# Designing a minibinder against a CBM6 domain-containing protein

Our target is a CBM6 domain-containing protein from Cyanophyceae.

Target sequence: MLKQIGSVMLVSAIALITSPANAQTCAALPVVGGSGARVQKTVSPPGAGPVVRDNWNTDFSVGRQGYRSYVATITPKNSGTYTILMNLKYSNDSVDKVFDEKVVLKQGQPYRIQGTTRIGSTPYQVNLSVGGVEAIGNTYVASVAGCR

Starting binder sequence: GFDLDDEEDVRDLALYLVRKARNNGVDPRALVGGSDDVDDAERALIDFLTEVIRRPGQSPDDRAFNSDLAGALERSDADFRRRLLAAFLDAAQ

Here is the predicted structure of the unmutated complex.
């Protein structure tokens, strides 16, 4: 009689100790020139000529806070092949390309990219490029978080 | 680069417009009315682009691209408008 209840209570107590620390270790970065920290975009044709530059690039502002890494999350509204680049921009006009790949994305499924900062330096912006001719007309939602 | 005289670039633009409409809850065929009237169809596309830049969550780059595209369509000649409408209706199929 006395032995059944103790095992269940111990398992429940251990599960309650695990903390979901994700929200405290990462912060969303604001979109430069927009409001908030996320964008919805439809991939334009590549830029040139009289129809201006393409809309493939989004800049995210890194505030006063230093971060060890930056995580881009891209959620496609259309499945397809996206060409994705992620760059960390530093105040000395240098750039680290931390991602440059064609990726097959599935509608509604978030895709995450991580880049790490230089030792002793903090980028002032993260540039995320989502495009490619295979993705013209595809819509996606994107955000970038800084993580410690 | 993108060139409005290049047929591949016209097709890519048409695909963009069709998908932009669908992703904003607009039926592309209804947008242009299924019309053979090229000028009415182009006016509808320009109006759509002008409206979409005012929607919430529109990124600065999307606003800039759609605004400049609306301007380029306004200044386009009748031959380009025919080619774009044909490509648009084909992509909307």

Every structure and effect I describe comes from computer prediction, not measurement.

## Around the target's Lys41

We begin with Ser59Gln, and this variant is expected to fall short of the starting design in binding the target. The binder's Ser59 sits in the loop just before helix 4, against the target's Val39 and Lys41. With glutamine, the binder cannot be placed reliably, so we have no new contacts to inspect. Perhaps the longer side chain lacks room. We keep serine.

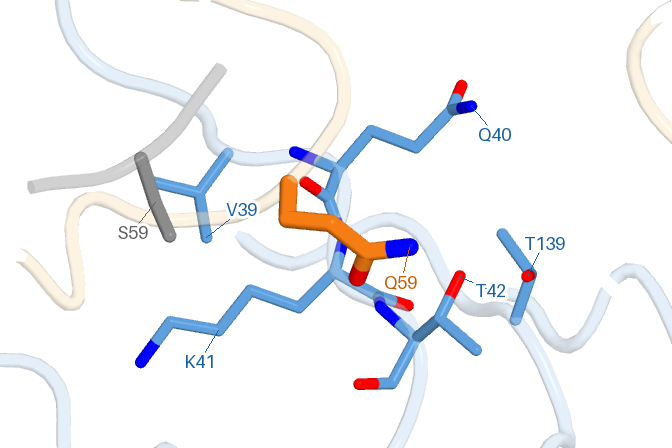
Ser59Gln is shown near the target's Val39 and Lys41, with the old side chain gray, the new one orange and target residues blue. Each close-up shows one of several predicted models, with close polar atoms joined by dashes; only those that persist from model to model count as bonds in the text.

Next comes Asp61Ala/Asp62Phe, a predicted regression from the starting design. On binder helix 4, Asp61 forms a salt bridge with the target's Lys41, while Asp62 hydrogen-bonds to the target's Asn55 and Thr42 backbone. The variant's position is uncertain, but neither new side chain can supply those polar interactions. That is a likely cost, though we cannot divide it between the mutations.

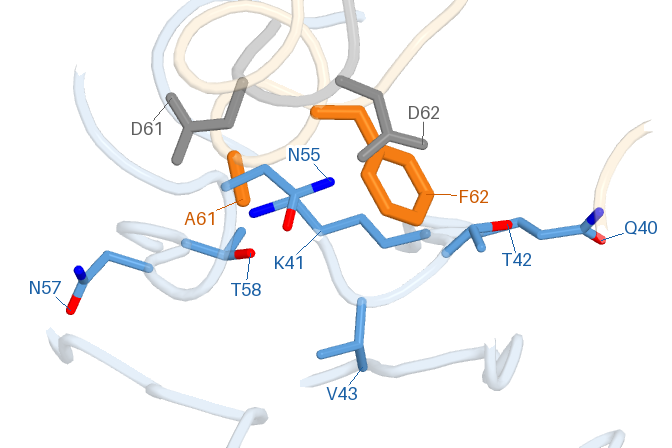
Asp61Ala/Asp62Phe appears beside the target's Lys41, Thr42 and Asn55.

## Helix 1 and the surface around the target's Ile136

Arg19Thr/Asp68Val in the binder is expected to lower affinity for the target. Arg19, on helix 1, hydrogen-bonds to the target's Ile136 backbone and Asn138, and Asp68, on helix 4, rests against the target's Val52. No dependable arrangement emerges for the variant. Threonine may be too short to replace arginine, although valine could also contribute. We stay with the starting design.

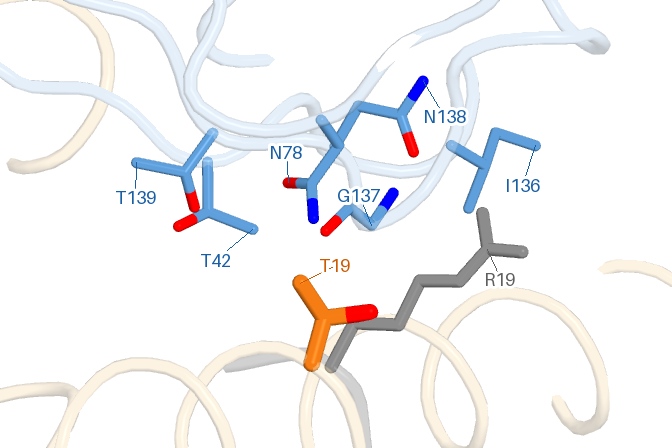
Here is Arg19Thr, with the target's Ile136, Gly137 and Asn138.

Following Asp12Met/Thr50Asp, the target is predicted to be bound better than by the starting design. The binder's Asp12 puts a charge against the target's nonpolar Ile136. Methionine keeps that contact and also reaches the target's Val133. Binder position 50, on helix 3, makes no consistent contact in either form, so the hydrophobic match is the likelier explanation, though it is not isolated. We carry both mutations forward.

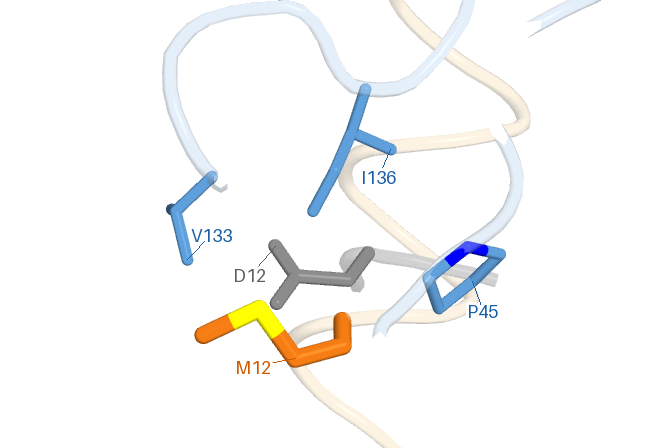
Asp12Met is drawn with the target's Pro45, Val133 and Ile136.

For the binder carrying Tyr16Arg/Asn23Arg, the computed association is strongly disfavored relative to the best design so far. The binder's Tyr16 lies along the target from Thr42 to Pro45, and its Asn23 hydrogen-bonds to the target's Asn78 and Gly137 backbone. The variant has no convincing placement. Long, charged arginines probably substitute poorly for a broad ring and a compact amide, and we keep neither.

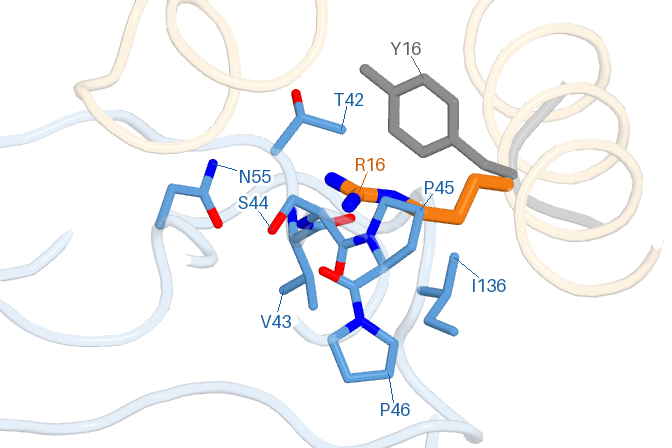
Tyr16Arg is shown along the target's Thr42, Val43, Ser44 and Pro45.

## Where helices 1 and 4 meet the target's backbone

Given Leu15Met/Asp62Glu, we expect binding to fall far short of the best design so far. The binder's Leu15 only grazes the target's Ile136, whereas its Asp62 bonds to the target's Thr42 backbone and Asn55. Glutamate preserves the charge but adds a carbon, so I suspect that reach matters here. With two mutations and no trustworthy complex, that remains an inference.

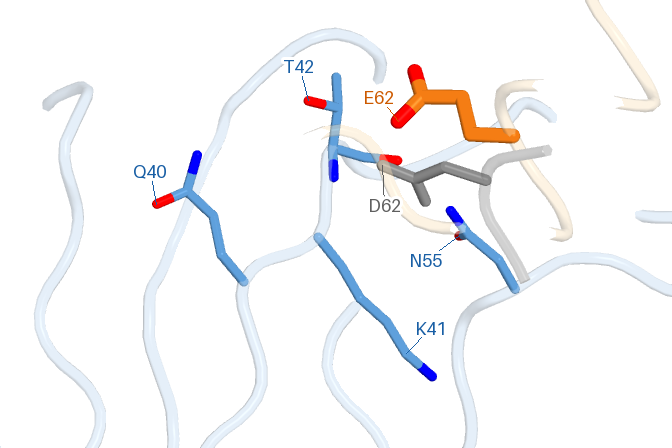
Asp62Glu appears with the target's Lys41, Thr42 and Asn55.

Our next step, Arg19Val/Asn23Ala, is a large regression in predicted binding. Both original side chains hydrogen-bond to the target's backbone, Arg19 at Ile136 and Asn23 at Gly137. We cannot say where the variant sits, but valine and alanine side chains have no hydrogen-bond donors, which plausibly explains the loss. We discard the pair.

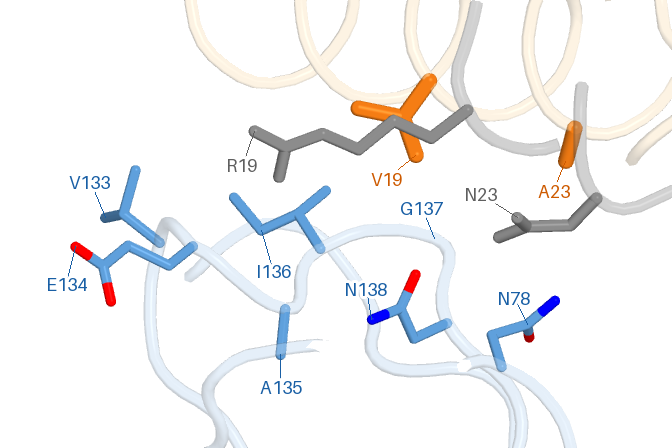
Here is Arg19Val/Asn23Ala, near the target's Asn78, Ile136 and Gly137.

## The binder's N-terminus and the face of helix 1

Gly1Gln/Met12Leu is expected to raise affinity for the target. Binder position 1 has no lasting contact before or after. At position 12, leucine keeps the target's Ile136 and trades Val133 for Pro46. Meanwhile, the binder's Phe2 shifts from the target's Pro45 to Val52. Branched, less flexible leucine may suit this nonpolar patch better, but we cannot credit it alone. Both mutations join the best design so far.

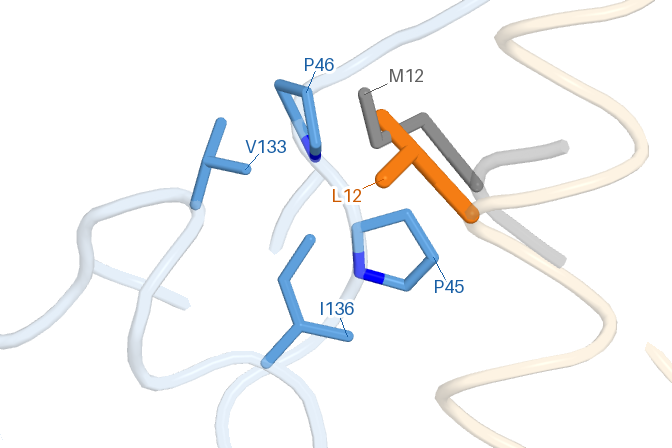
Met12Leu is drawn among the target's Pro46, Val133 and Ile136.

Following Lys20Leu, the target is predicted to be bound far better than by the best design so far. The binder's Lys20 both touches and hydrogen-bonds to the target's Thr42, while leucine retains only the packing. Elsewhere, the binder's Phe2 loses the target's Val52, and its Leu12 loses the target's Pro46.

Notice that these contacts do not explain the gain. One possibility is that leucine covers threonine's methyl group without the cost of pulling a charged amine out of water. Whatever the cause, this single mutation earns the credit, and we keep it.

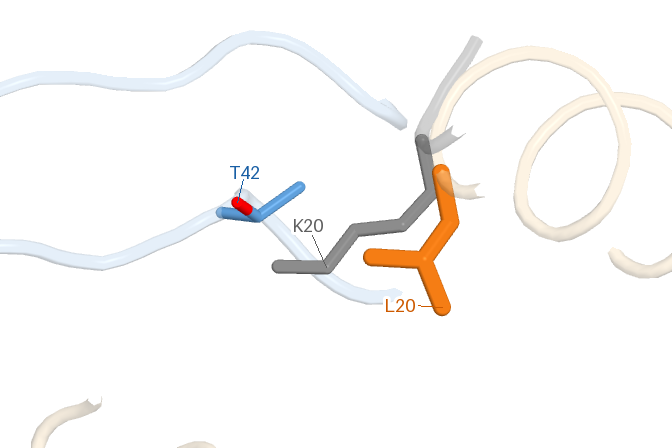
Lys20Leu is shown beside the target's Thr42.

## The target's stretch from Lys41 to Asn55

With Phe65His, the modelled association is roughly on par with the best design so far. Phe65, on binder helix 4, lies against the target's Ser44, Pro45 and Val52. Histidine retains only Ser44, while the binder's Leu12 regains the target's Pro46. A smaller, more polar ring seems tolerated, but it offers no clear advantage, so phenylalanine stays.

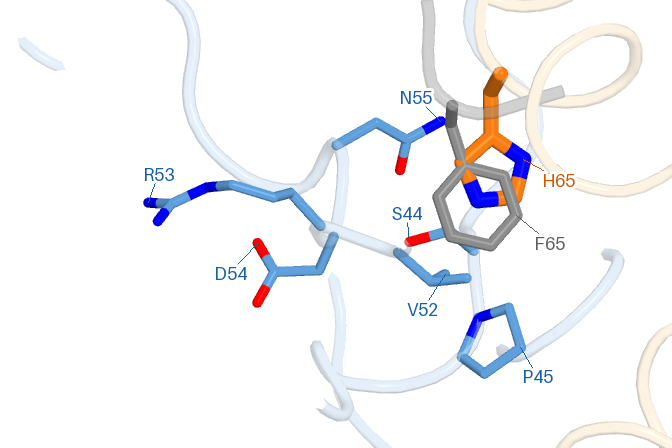
Phe65His appears with the target's Ser44, Pro45 and Val52.

Given Asp62His/Phe65Tyr, the variant is expected to bind far more weakly than the best design so far. The binder's His62 still touches the target's Lys41 and Asn55, but the hydrogen bonds to Thr42 and Asn55 are gone. Its neighbor Asp61 also stops packing against that lysine.

The binder's Tyr65 actually spreads further, giving up the target's Val52 but reaching Val51 and Arg53 through Asn55. My reading is that a wider footprint cannot repay the lost hydrogen bonds, although tyrosine may carry its own cost. We take neither mutation.

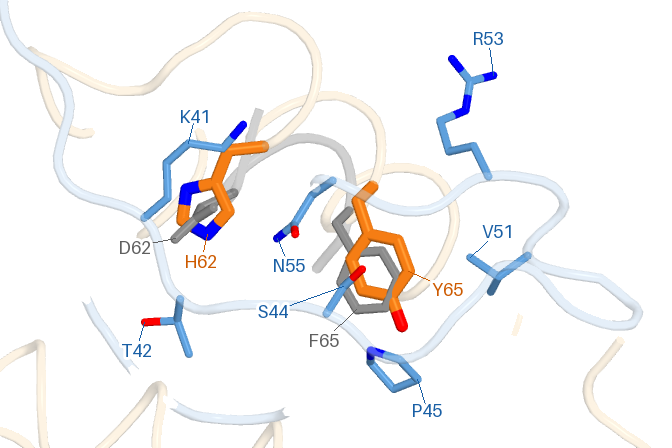
Here is Asp62His/Phe65Tyr, with the target's Lys41, Thr42, Pro45 and Asn55.

## Beside the target's Gly137

Now Arg19Phe, a large predicted regression from the best design so far. The binder's arginine lies against the target's Gly137 and donates a hydrogen bond to the Ile136 backbone. Phenylalanine offers bulk but no donor, and the variant's placement is unresolved. This step isolates position 19. Together with the threonine and valine variants, it suggests that the site needs a long side chain with a polar tip. Arginine stays.

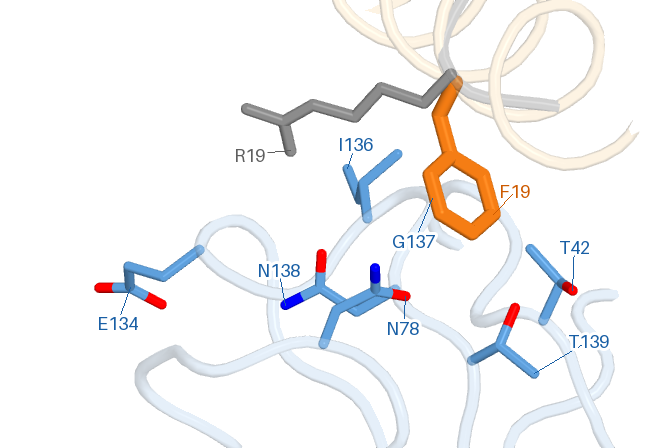
Arg19Phe is drawn near the target's Ile136, Gly137 and Asn138.

## The target's loop from Pro45 to Arg53

Phe2Leu/Asp62Pro is expected to lower affinity sharply. Phe2, in the binder's opening loop, now only brushes the target's Ala48, so suspicion falls on position 62. Proline removes the carboxylate that bonds to the target's Thr42 and Asn55, and it may distort helix 4. We have no reliable complex to check this against, and we drop the pair.

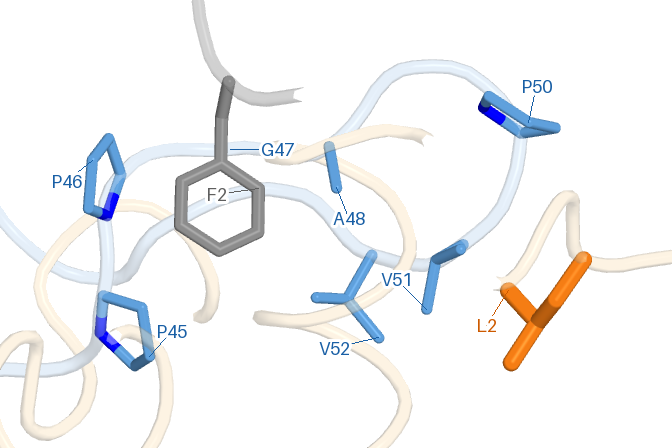
Phe2Leu is shown by the target's Pro45, Ala48 and Val51.

Following Phe2Tyr/Asp68Gln, the target is predicted to be bound about as well as by the best design so far. The binder's Tyr2 settles against the target's Gly47 and Ala48. At binder position 68, glutamine exchanges contact with the target's Val52 for a hydrogen bond to the Arg53 backbone. New contacts bring no clear gain, perhaps because they merely replace interactions with water. Neither mutation is kept.

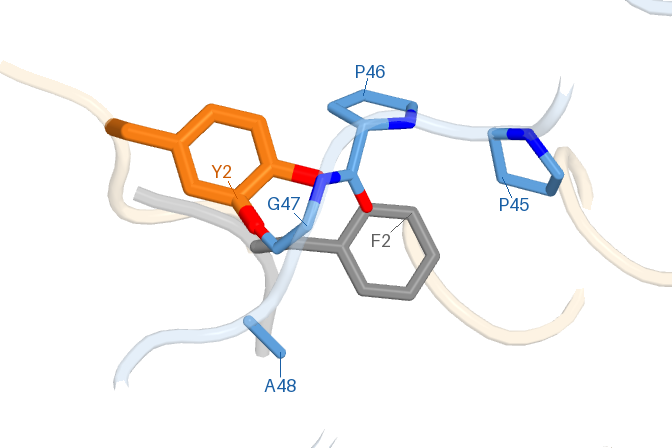
Phe2Tyr appears beside the target's Gly47 and Ala48.

For the binder carrying Leu13Tyr, the computed association is favored over the best design so far. Leu13, on helix 1, hardly reaches the target's Pro45. Tyrosine lies against both Pro45 and Val52, and the binder's Leu12 recovers the target's Pro46. Aromatic rings often pair well with proline, and this one probably fills space that leucine leaves open. We carry it forward.

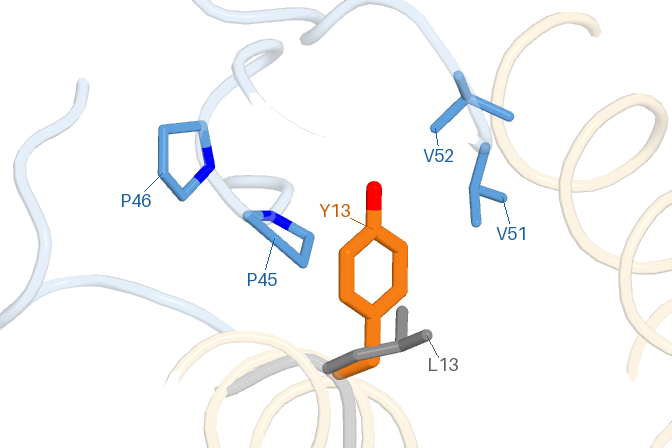
Here is Leu13Tyr, with the target's Pro45, Pro46 and Val52.

Given Ala72Ile, the variant is expected to roughly equal the best design so far in binding. Ala72, on binder helix 4, skims the target's Val51, whereas isoleucine rests on Val52. The binder's Tyr13 gains a hydrogen bond to the target's Pro46 backbone, but its Phe65 loses contact with the target's Arg53. These changes may offset each other, and we keep alanine.

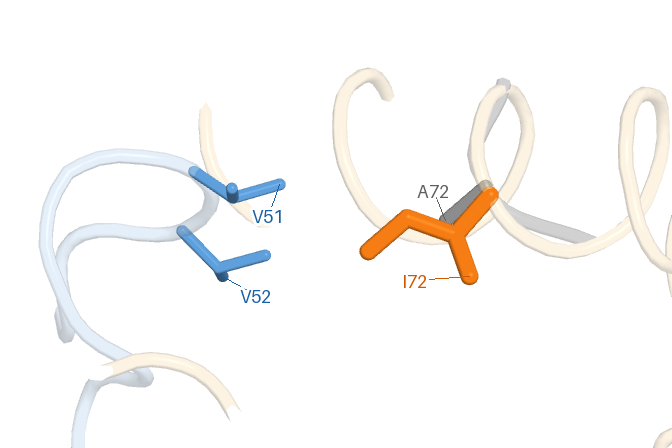
Ala72Ile is drawn with the target's Val51 and Val52.

## The whole interface

The best design overall carries Gly1Gln/Asp12Leu/Leu13Tyr/Lys20Leu/Thr50Asp, and it is predicted to bind far better than the starting design.

Final binder sequence: QFDLDDEEDVRLYALYLVRLARNNGVDPRALVGGSDDVDDAERALIDFLDEVIRRPGQSPDDRAFNSDLAGALERSDADFRRRLLAAFLDAAQ

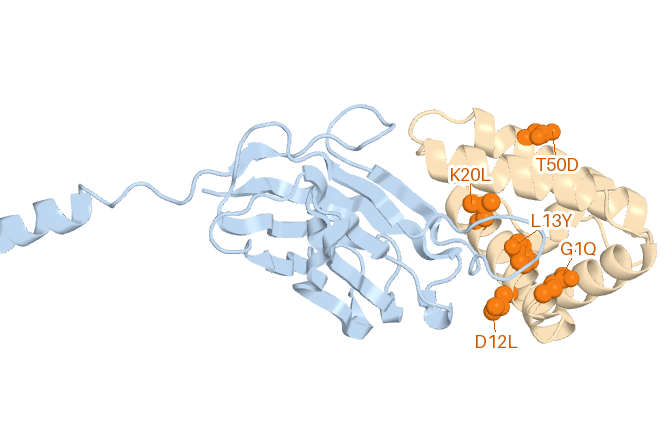
The final complex shows the target in pale blue and the binder in pale orange, with side chains that differ from the start as orange spheres.

So what does this target want? On binder helix 1, the predictions favor nonpolar and aromatic packing: Leu20 against the target's Thr42, and Tyr13 against its Pro45 and Val52. Single mutations support both. Paired mutations also point to leucine at binder position 12 and to keeping Tyr16, both beside the target's Ile136.

The predictions also favor polar side chains that reach the target's backbone: the binder's Arg19 to Ile136, Asn23 to Gly137 and Asp62 to Thr42. Alongside them, the binder's Asp61 pairs with the target's Lys41. Only Arg19 is tested alone, but every variant replacing Asp62 fares worse, even the one with glutamate.

Binder positions 2, 65, 68 and 72 appear more forgiving, though none of the replacements there brings a clear gain. Above all, the predictions argue against trading the hydrogen bonds of Arg19, Asn23 and Asp62 for bulk or hydrophobicity, and against putting the original charges back at positions 12 and 20.